Nanobody substitutions against a Panagrolaimus TIL domain-containing protein

The surface covered by the starting nanobody consisted largely of loops and short strands on a cysteine-rich TIL domain-containing protein from Panagrolaimus. A tryptophan and a proline lay against the binder's framework and CDRs, while CDR3 reached across to a more polar patch. All structures and binding outcomes here were computed, and none was measured experimentally.

Target sequence: MKQLYIATVFLMLVFAAFSDAKCPSNEHLVTRLCCNKSCEVANLPKNKRCKWPCAKVAPQCHCNRTFFRHKNGNCVPKAQC

Starting nanobody: QVQLQESGGGLVQAGGSLRLSCAASGRTSSIFRIGWFRKAPGKEREFVAAIVSSSGTIYYADSVKGRFAFSRDNAKNTVYLQMNSLKPEDTAVYYCVALVVVRIRPYSYSFEDYWGQGTQVTVSS

Predicted structure:
């Protein structure tokens, strides 16, 4: 019973951490990745940015619409790439 | 950084088969997805087939489904594309492409595409 309780609490804490994760400004949490949102591809049409099939991913922050991932790690407007 | 080396292209008659190989080297543990794109004359580059490294899920373009078979040898860091029932429409330069992921901070990742030099596949009628 102690071992099951400890494992259950650990799993709940790990799950709660992912569920409570907050993305930085201009980002939102996703569990499917469809499109490349890097500054490198920001000038390409959507169909060329989204050429890979969507894939399931661990929860991660993805740039909001009209924002792109800069080399410094921030999601910025296209003009700031 | 990741380097990709394609091989196995060539000239083949319609209805024939070819097997493409792509050996990956460098920081291969950072590869999130690896697969094949192709560029035919007068057409845009298009997706052919790929695998998601962590799940092993394989995806195919509708135009090749049932004819092409993707496989992976993790020990050799190599992926393969077995191309069967080839058609003249399959004529293209085939590129091995890897999507590399780097964690920037918790829950935030950078993605970059790495492309091989390409291998020509020509299917004659």
């Amino acid at each position: 019973m102690k071992q099951l309780y400890i494992a259950t609490v650990f799993l709940m804490l790990v799950f709660a951490a992912f569920s409570d994760a907050k993305c930085p400004s201009n980002e939102h949490l996703v569990t499917r990745l469809c499109c490349n949102k890097s500054c490198e591809v920001a000038n390409l049409p959507k169909n060329k940015r989204c050429k890979w099939p969507c894939a399931k991913v661990a929860p991660q922050c993805h740039c909001n619409r009209t924002f792109f991932r800069h080399k410094n790690g921030n999601c910025v407007p296209k003009a700031q790439c | 950084q990741v380097q990709l080396q394609e091989s196995g292209g060539g000239l083949v008659q319609a209805g024939g088969s070819l097997r493409l190989s792509c050996a990956a080297s460098g920081r291969t543990s950072s590869i999130f997805r690896i697969g094949w794109f192709r560029k035919a004359p007068g057409k845009e580059r298009e997706f052919v087939a790929a695998i998601v490294s962590s799940s092993g899920t394989i995806y195919y373009a509708d135009s090749v489904k049932g004819r092409f078979a993707f496989s992976r040898d993790n020990a050799k860091n190599t992926v393969y594309l077995q191309m069967n029932s080839l058609k003249p429409e399959d004529t293209a330069v085939y590129y091995c492409v890897a999507l590399v992921v780097v964690r920037i901070r918790p829950y935030s990742y950078s993605f970059e595409d790495y492309w091989g030099q390409g291998t020509q596949v020509t299917v004659s009628s």

Numbering runs sequentially along each chain and follows no antibody scheme. Substitutions were made in the binder, and each design was compared with the template, meaning the best design up to that point.

1. R33Q left predicted binding about the same, and the template was kept. In CDR1, Arg33 had packed against target Trp52 and Pro53 and hydrogen-bonded to the Pro53 backbone. Glutamine gave up the proline packing but kept the rest, suggesting that a positive charge was unnecessary here.

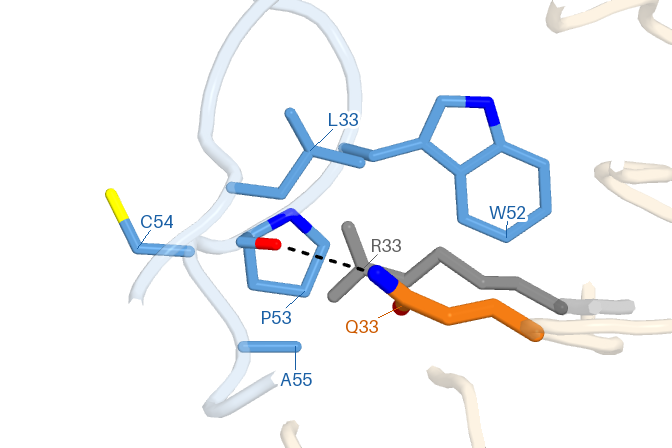
R33Q beside target Trp52 and Pro53, with the old side chain in gray, the new one in orange and target residues in blue. The close-ups each come from a single predicted structure, whose polar contacts are dashed; the text counts only contacts that most of the models share.

2. Y59L with Y107F made no clear predicted difference and was not adopted. Leu59 in CDR2 still rested on target Pro53. Phe107 in CDR3 retained the packing on target Ala21 and the backbone hydrogen bond with Cys61. Neither tyrosine hydroxyl seemed essential, nor did the lost salt bridge from binder Glu44 to target Lys48.

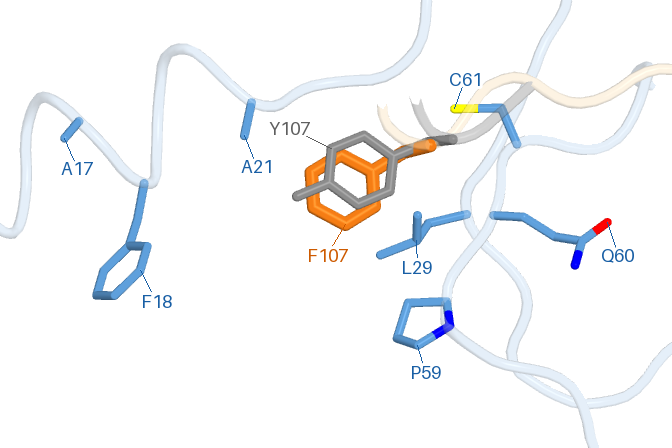
Y107F near target Ala21, Gln60 and Cys61.

3. S110N gave a predicted gain and became the template. Ser110 in CDR3 had made no consistent contact, whereas the longer asparagine reached target Ser38 and Arg69, probably filling a polar gap. Elsewhere, binder Phe32 and Tyr59 picked up target Leu33 and Ala55, respectively, while binder Ser108 lost its hydrogen bond to target Glu27.

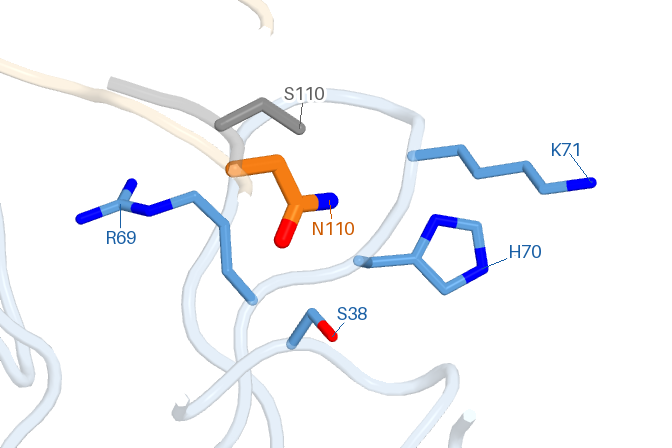
S110N with target Ser38, Arg69 and His70.

4. G35D with L99E was predicted to bind more weakly and was dropped. Gly35 in CDR1 had only grazed target Trp52, and Leu99 in CDR3 had packed against it. The variant could not be placed reliably. Burying carboxylates beside an aromatic ring was probably costly, though the two effects could not be separated.

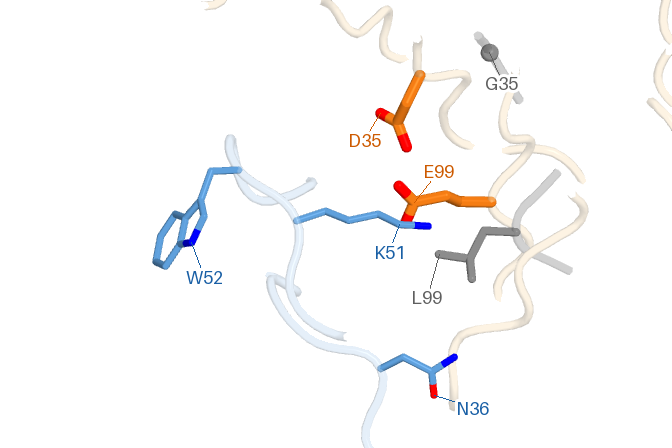
L99E and G35D near target Lys51 and Trp52.

5. V52T was neutral in the prediction, so the template stayed. Valine and the similarly shaped threonine both just brushed target Ala55 from CDR2, and binder Tyr59 lost its contact with that alanine. This marginal site seemed indifferent to an added hydroxyl.

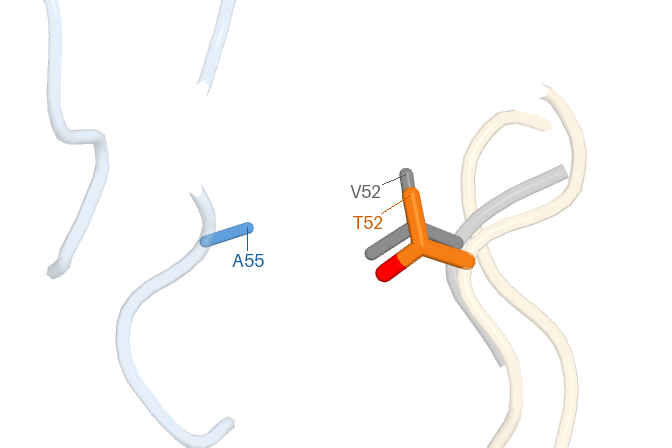
V52T next to target Ala55.

6. I104V with E112Y, both in CDR3, was predicted to stabilize the complex and was carried forward. Valine preserved isoleucine's packing on target Arg69 and Gly73. Glu112 had sat near target Glu40, and tyrosine replaced that like-charge pairing with packing. Binder Arg105 and Asn110 gained hydrogen bonds to target Asn74 and Ser38, respectively, while binder Tyr107 left target Gln60. Relief of repulsion was plausible, but neither substitution was tested alone.

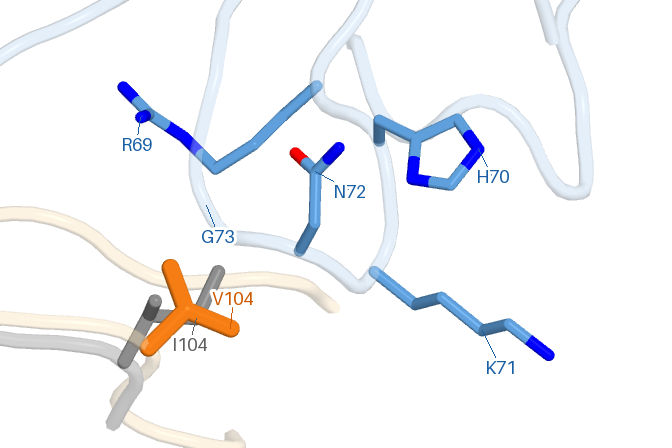
I104V beside target Arg69 and Gly73.

7. N110S produced a predicted loss, and the template kept asparagine. Asn110 had packed on target Ser38 and Arg69 and hydrogen-bonded to Ser38 and the His70 backbone. Serine retained only a glancing contact with Arg69, apparently being too short to bridge these residues.

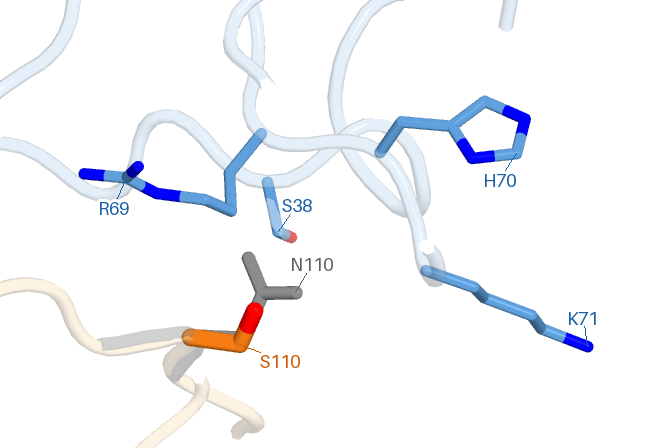
N110S among target Ser38, Arg69 and His70.

8. F32K with R33K was predicted to bind much more weakly and was discarded. Phe32 in CDR1 had covered target Leu33 and Val57, a hydrophobic patch that Lys32 did not engage. Lys33 still lay on target Trp52 but lacked the hydrogen bond to the Pro53 backbone. Binder Arg45 also came near the like-charged target Lys51. Any of these could have contributed, and new packing of binder Phe111 on target Asn36 did not compensate.

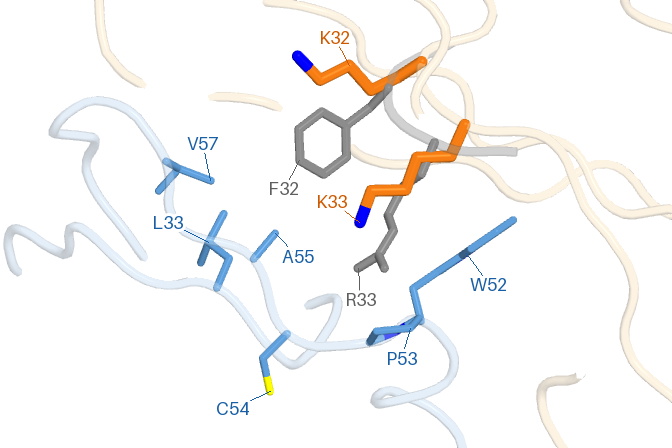
R33K and F32K with target Leu33, Trp52, Pro53 and Val57.

9. V104G caused a large predicted loss, leaving the template unchanged. Valine had packed against target Arg69 and Gly73, and with glycine no dependable binding arrangement emerged. Removing the side chain probably cost that packing and may also have loosened CDR3.

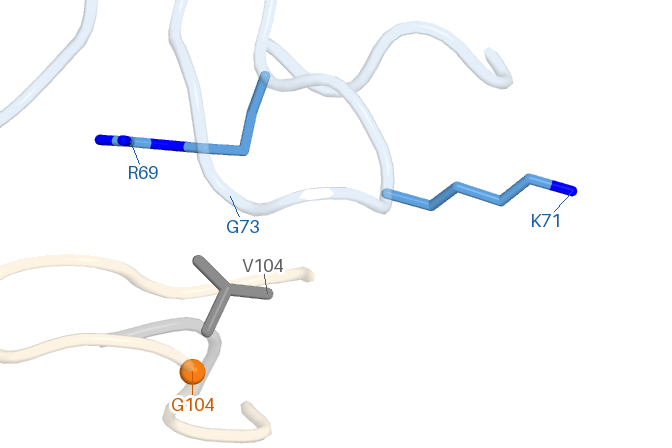
V104G near target Arg69 and Gly73.

10. R33V with Y107I was predicted to destabilize the complex greatly and was rejected. The template had Arg33 on target Trp52 and the Pro53 backbone, and Tyr107 paired with target Cys61 through the backbone. The variant's placement was uncertain. Valine cannot donate a side-chain hydrogen bond, but the pair left the responsibility unresolved.

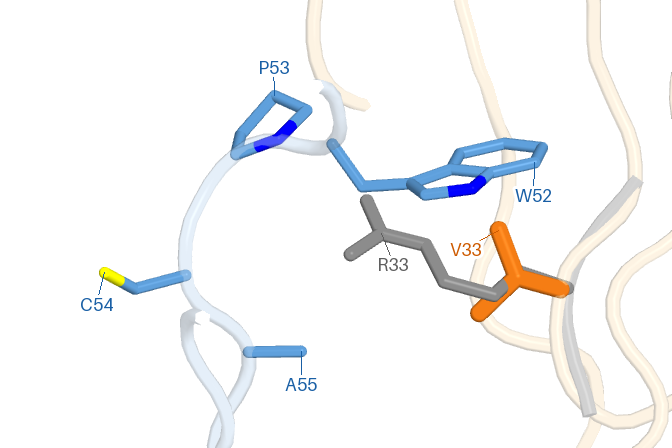
R33V laid onto the earlier design's pose, near target Trp52 and Pro53.

11. A50V was predicted to bind more weakly and was not retained. Ala50 in CDR2 had packed on target Trp52, and valine touched Pro53 as well. However, binder Phe32 lost target Leu33, and binder Glu44 lost a hydrogen bond to target Asn47. The extra bulk may have shifted an already snug fit.

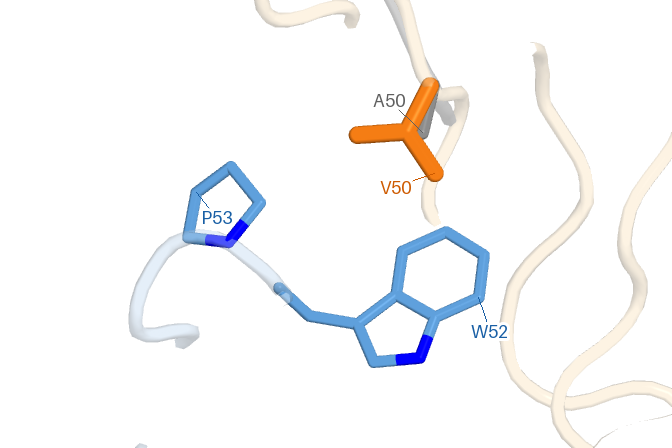
A50V against target Trp52 and Pro53.

12. Y112H brought no appreciable predicted change, so tyrosine remained. Histidine kept the packing on target Glu40 and added a hydrogen bond to it, while binder Glu44 lost its bond to target Asn47. Either ring appeared to suit this acidic neighbor.

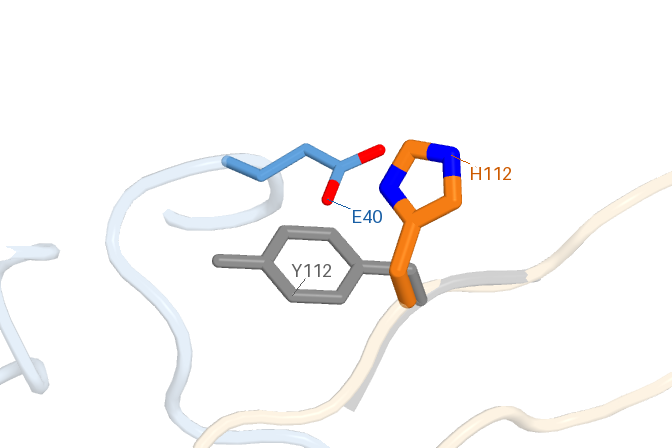
Y112H beside target Glu40.

13. Y59W with F111H led to a large predicted loss and was set aside. Tyr59 had rested on target Pro53. Phe111 in CDR3 had packed on target Leu33, with its backbone hydrogen-bonded to Asn36 and Ser38. The variant had no trustworthy placement. Tryptophan may have been too bulky, or histidine too polar for its leucine partner.

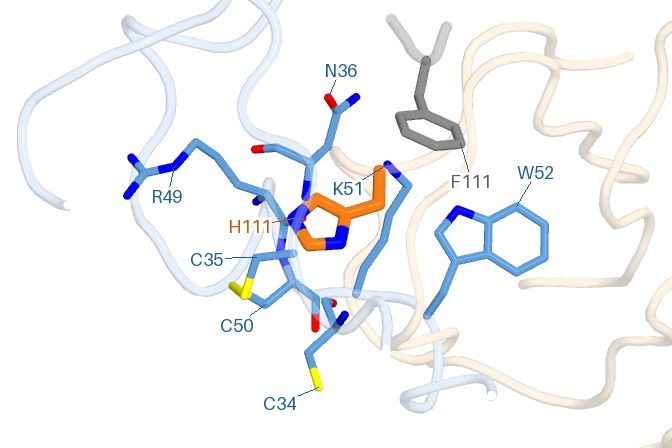
F111H laid onto the earlier design's pose, near target Asn36, Lys51 and Trp52.

14. V104S with D113L was predicted to bind far more weakly, and the template stood. Val104 had packed on target Arg69 and Gly73, while Asp113 in CDR3 had formed a salt bridge with target Lys51 and a hydrogen bond to Trp52. No reliable complex was modelled. Serine offers little hydrophobic surface and leucine can make neither polar interaction, so both were plausible causes.

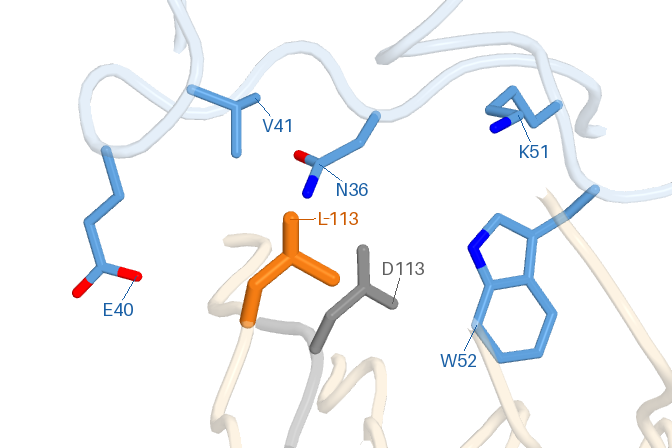
D113L near target Lys51 and Trp52.

15. R33S with Y109L was predicted to destabilize the complex severely and went no further. Arg33 had contacted target Trp52 and the Pro53 backbone. Tyr109 in CDR3 had packed on target Gln60, with its backbone hydrogen-bonded to Arg69. The variant's position remained uncertain. Serine probably lacked the reach needed at 33, although losing the tyrosine ring may also have mattered.

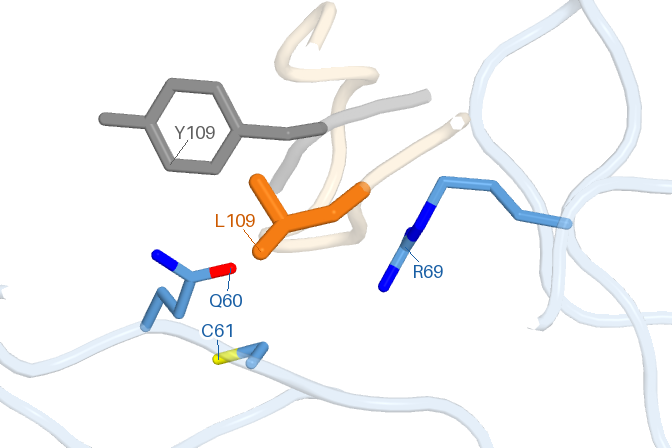
Y109L laid onto the earlier design's pose, with target Gln60, Cys61 and Arg69.

16. R33V alone gave a large predicted loss and was not kept. Arginine's contacts with target Trp52 and the Pro53 backbone gave way to a complex that could not be modelled with confidence. This substitution was therefore enough to account for design 10, leaving Y107I unresolved. Given glutamine's tolerance, length and hydrogen bonding seemed more important than charge.

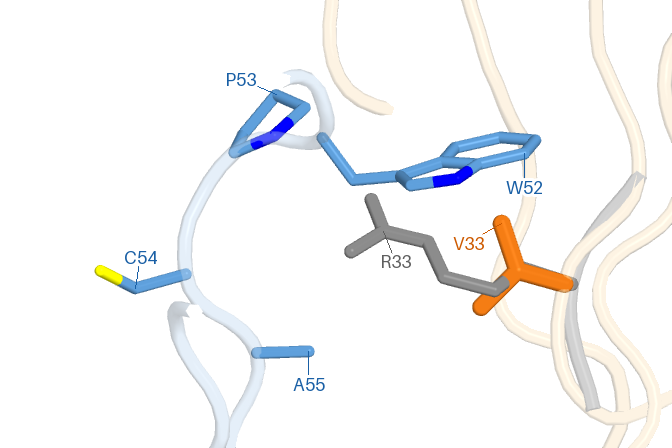
R33V laid onto the earlier design's pose, beside target Trp52 and Pro53.

17. P106E was predicted to bind more tightly and became the template. Neither proline nor glutamate at this CDR3 position touched the target consistently, so the contacts did not explain the gain. A change in the loop's preferred shape was one possibility.

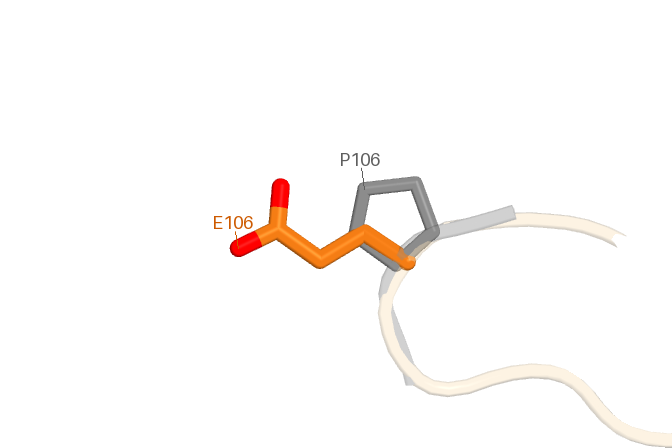
P106E, with no target residue close enough to be drawn.

18. S55D left predicted binding essentially unchanged and was not adopted. Serine and aspartate at this CDR2 position both lacked a persistent target contact, which probably explained why the added charge mattered little.

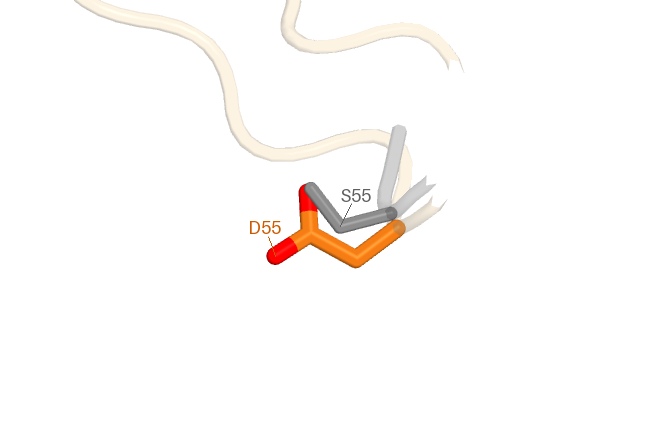
S55D, with no target residue near enough to show.

Design 17 was the best overall, carrying I104V, P106E, S110N and E112Y. It was predicted to bind much more tightly than the starting nanobody, with moderate confidence in the modelled interface.

Final nanobody: QVQLQESGGGLVQAGGSLRLSCAASGRTSSIFRIGWFRKAPGKEREFVAAIVSSSGTIYYADSVKGRFAFSRDNAKNTVYLQMNSLKPEDTAVYYCVALVVVRVREYSYNFYDYWGQGTQVTVSS

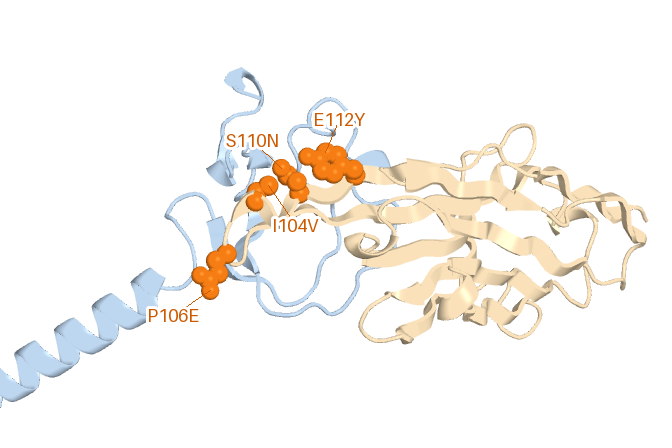
The whole final complex, with the target in pale blue, the binder in pale orange and side chains differing from the start as orange spheres.

The predictions favored a close, mostly hydrophobic pocket around target Trp52 and Pro53, lined by binder Phe37, Phe47, Tyr59, Val97, Leu99 and a small Ala50. Binder position 33 suited a long hydrogen-bond donor, arginine or glutamine, that reached the Pro53 backbone. Along CDR3, they favored valine or isoleucine at 104 against target Arg69 and Gly73, and asparagine at 110 to bridge target Ser38 and the His70 backbone. Tyrosine or histidine suited 112 beside target Glu40, and glutamate was preferred to proline at 106 for unclear reasons.

Evidence from paired substitutions, though less certain, supported keeping binder Phe32 and Phe111 on target Leu33, and binder Asp113 opposite target Lys51. The predictions argued against valine at 33 or 50, glycine at 104 and serine at 110, and more tentatively against acidic side chains facing target Trp52 from binder positions 35 and 99.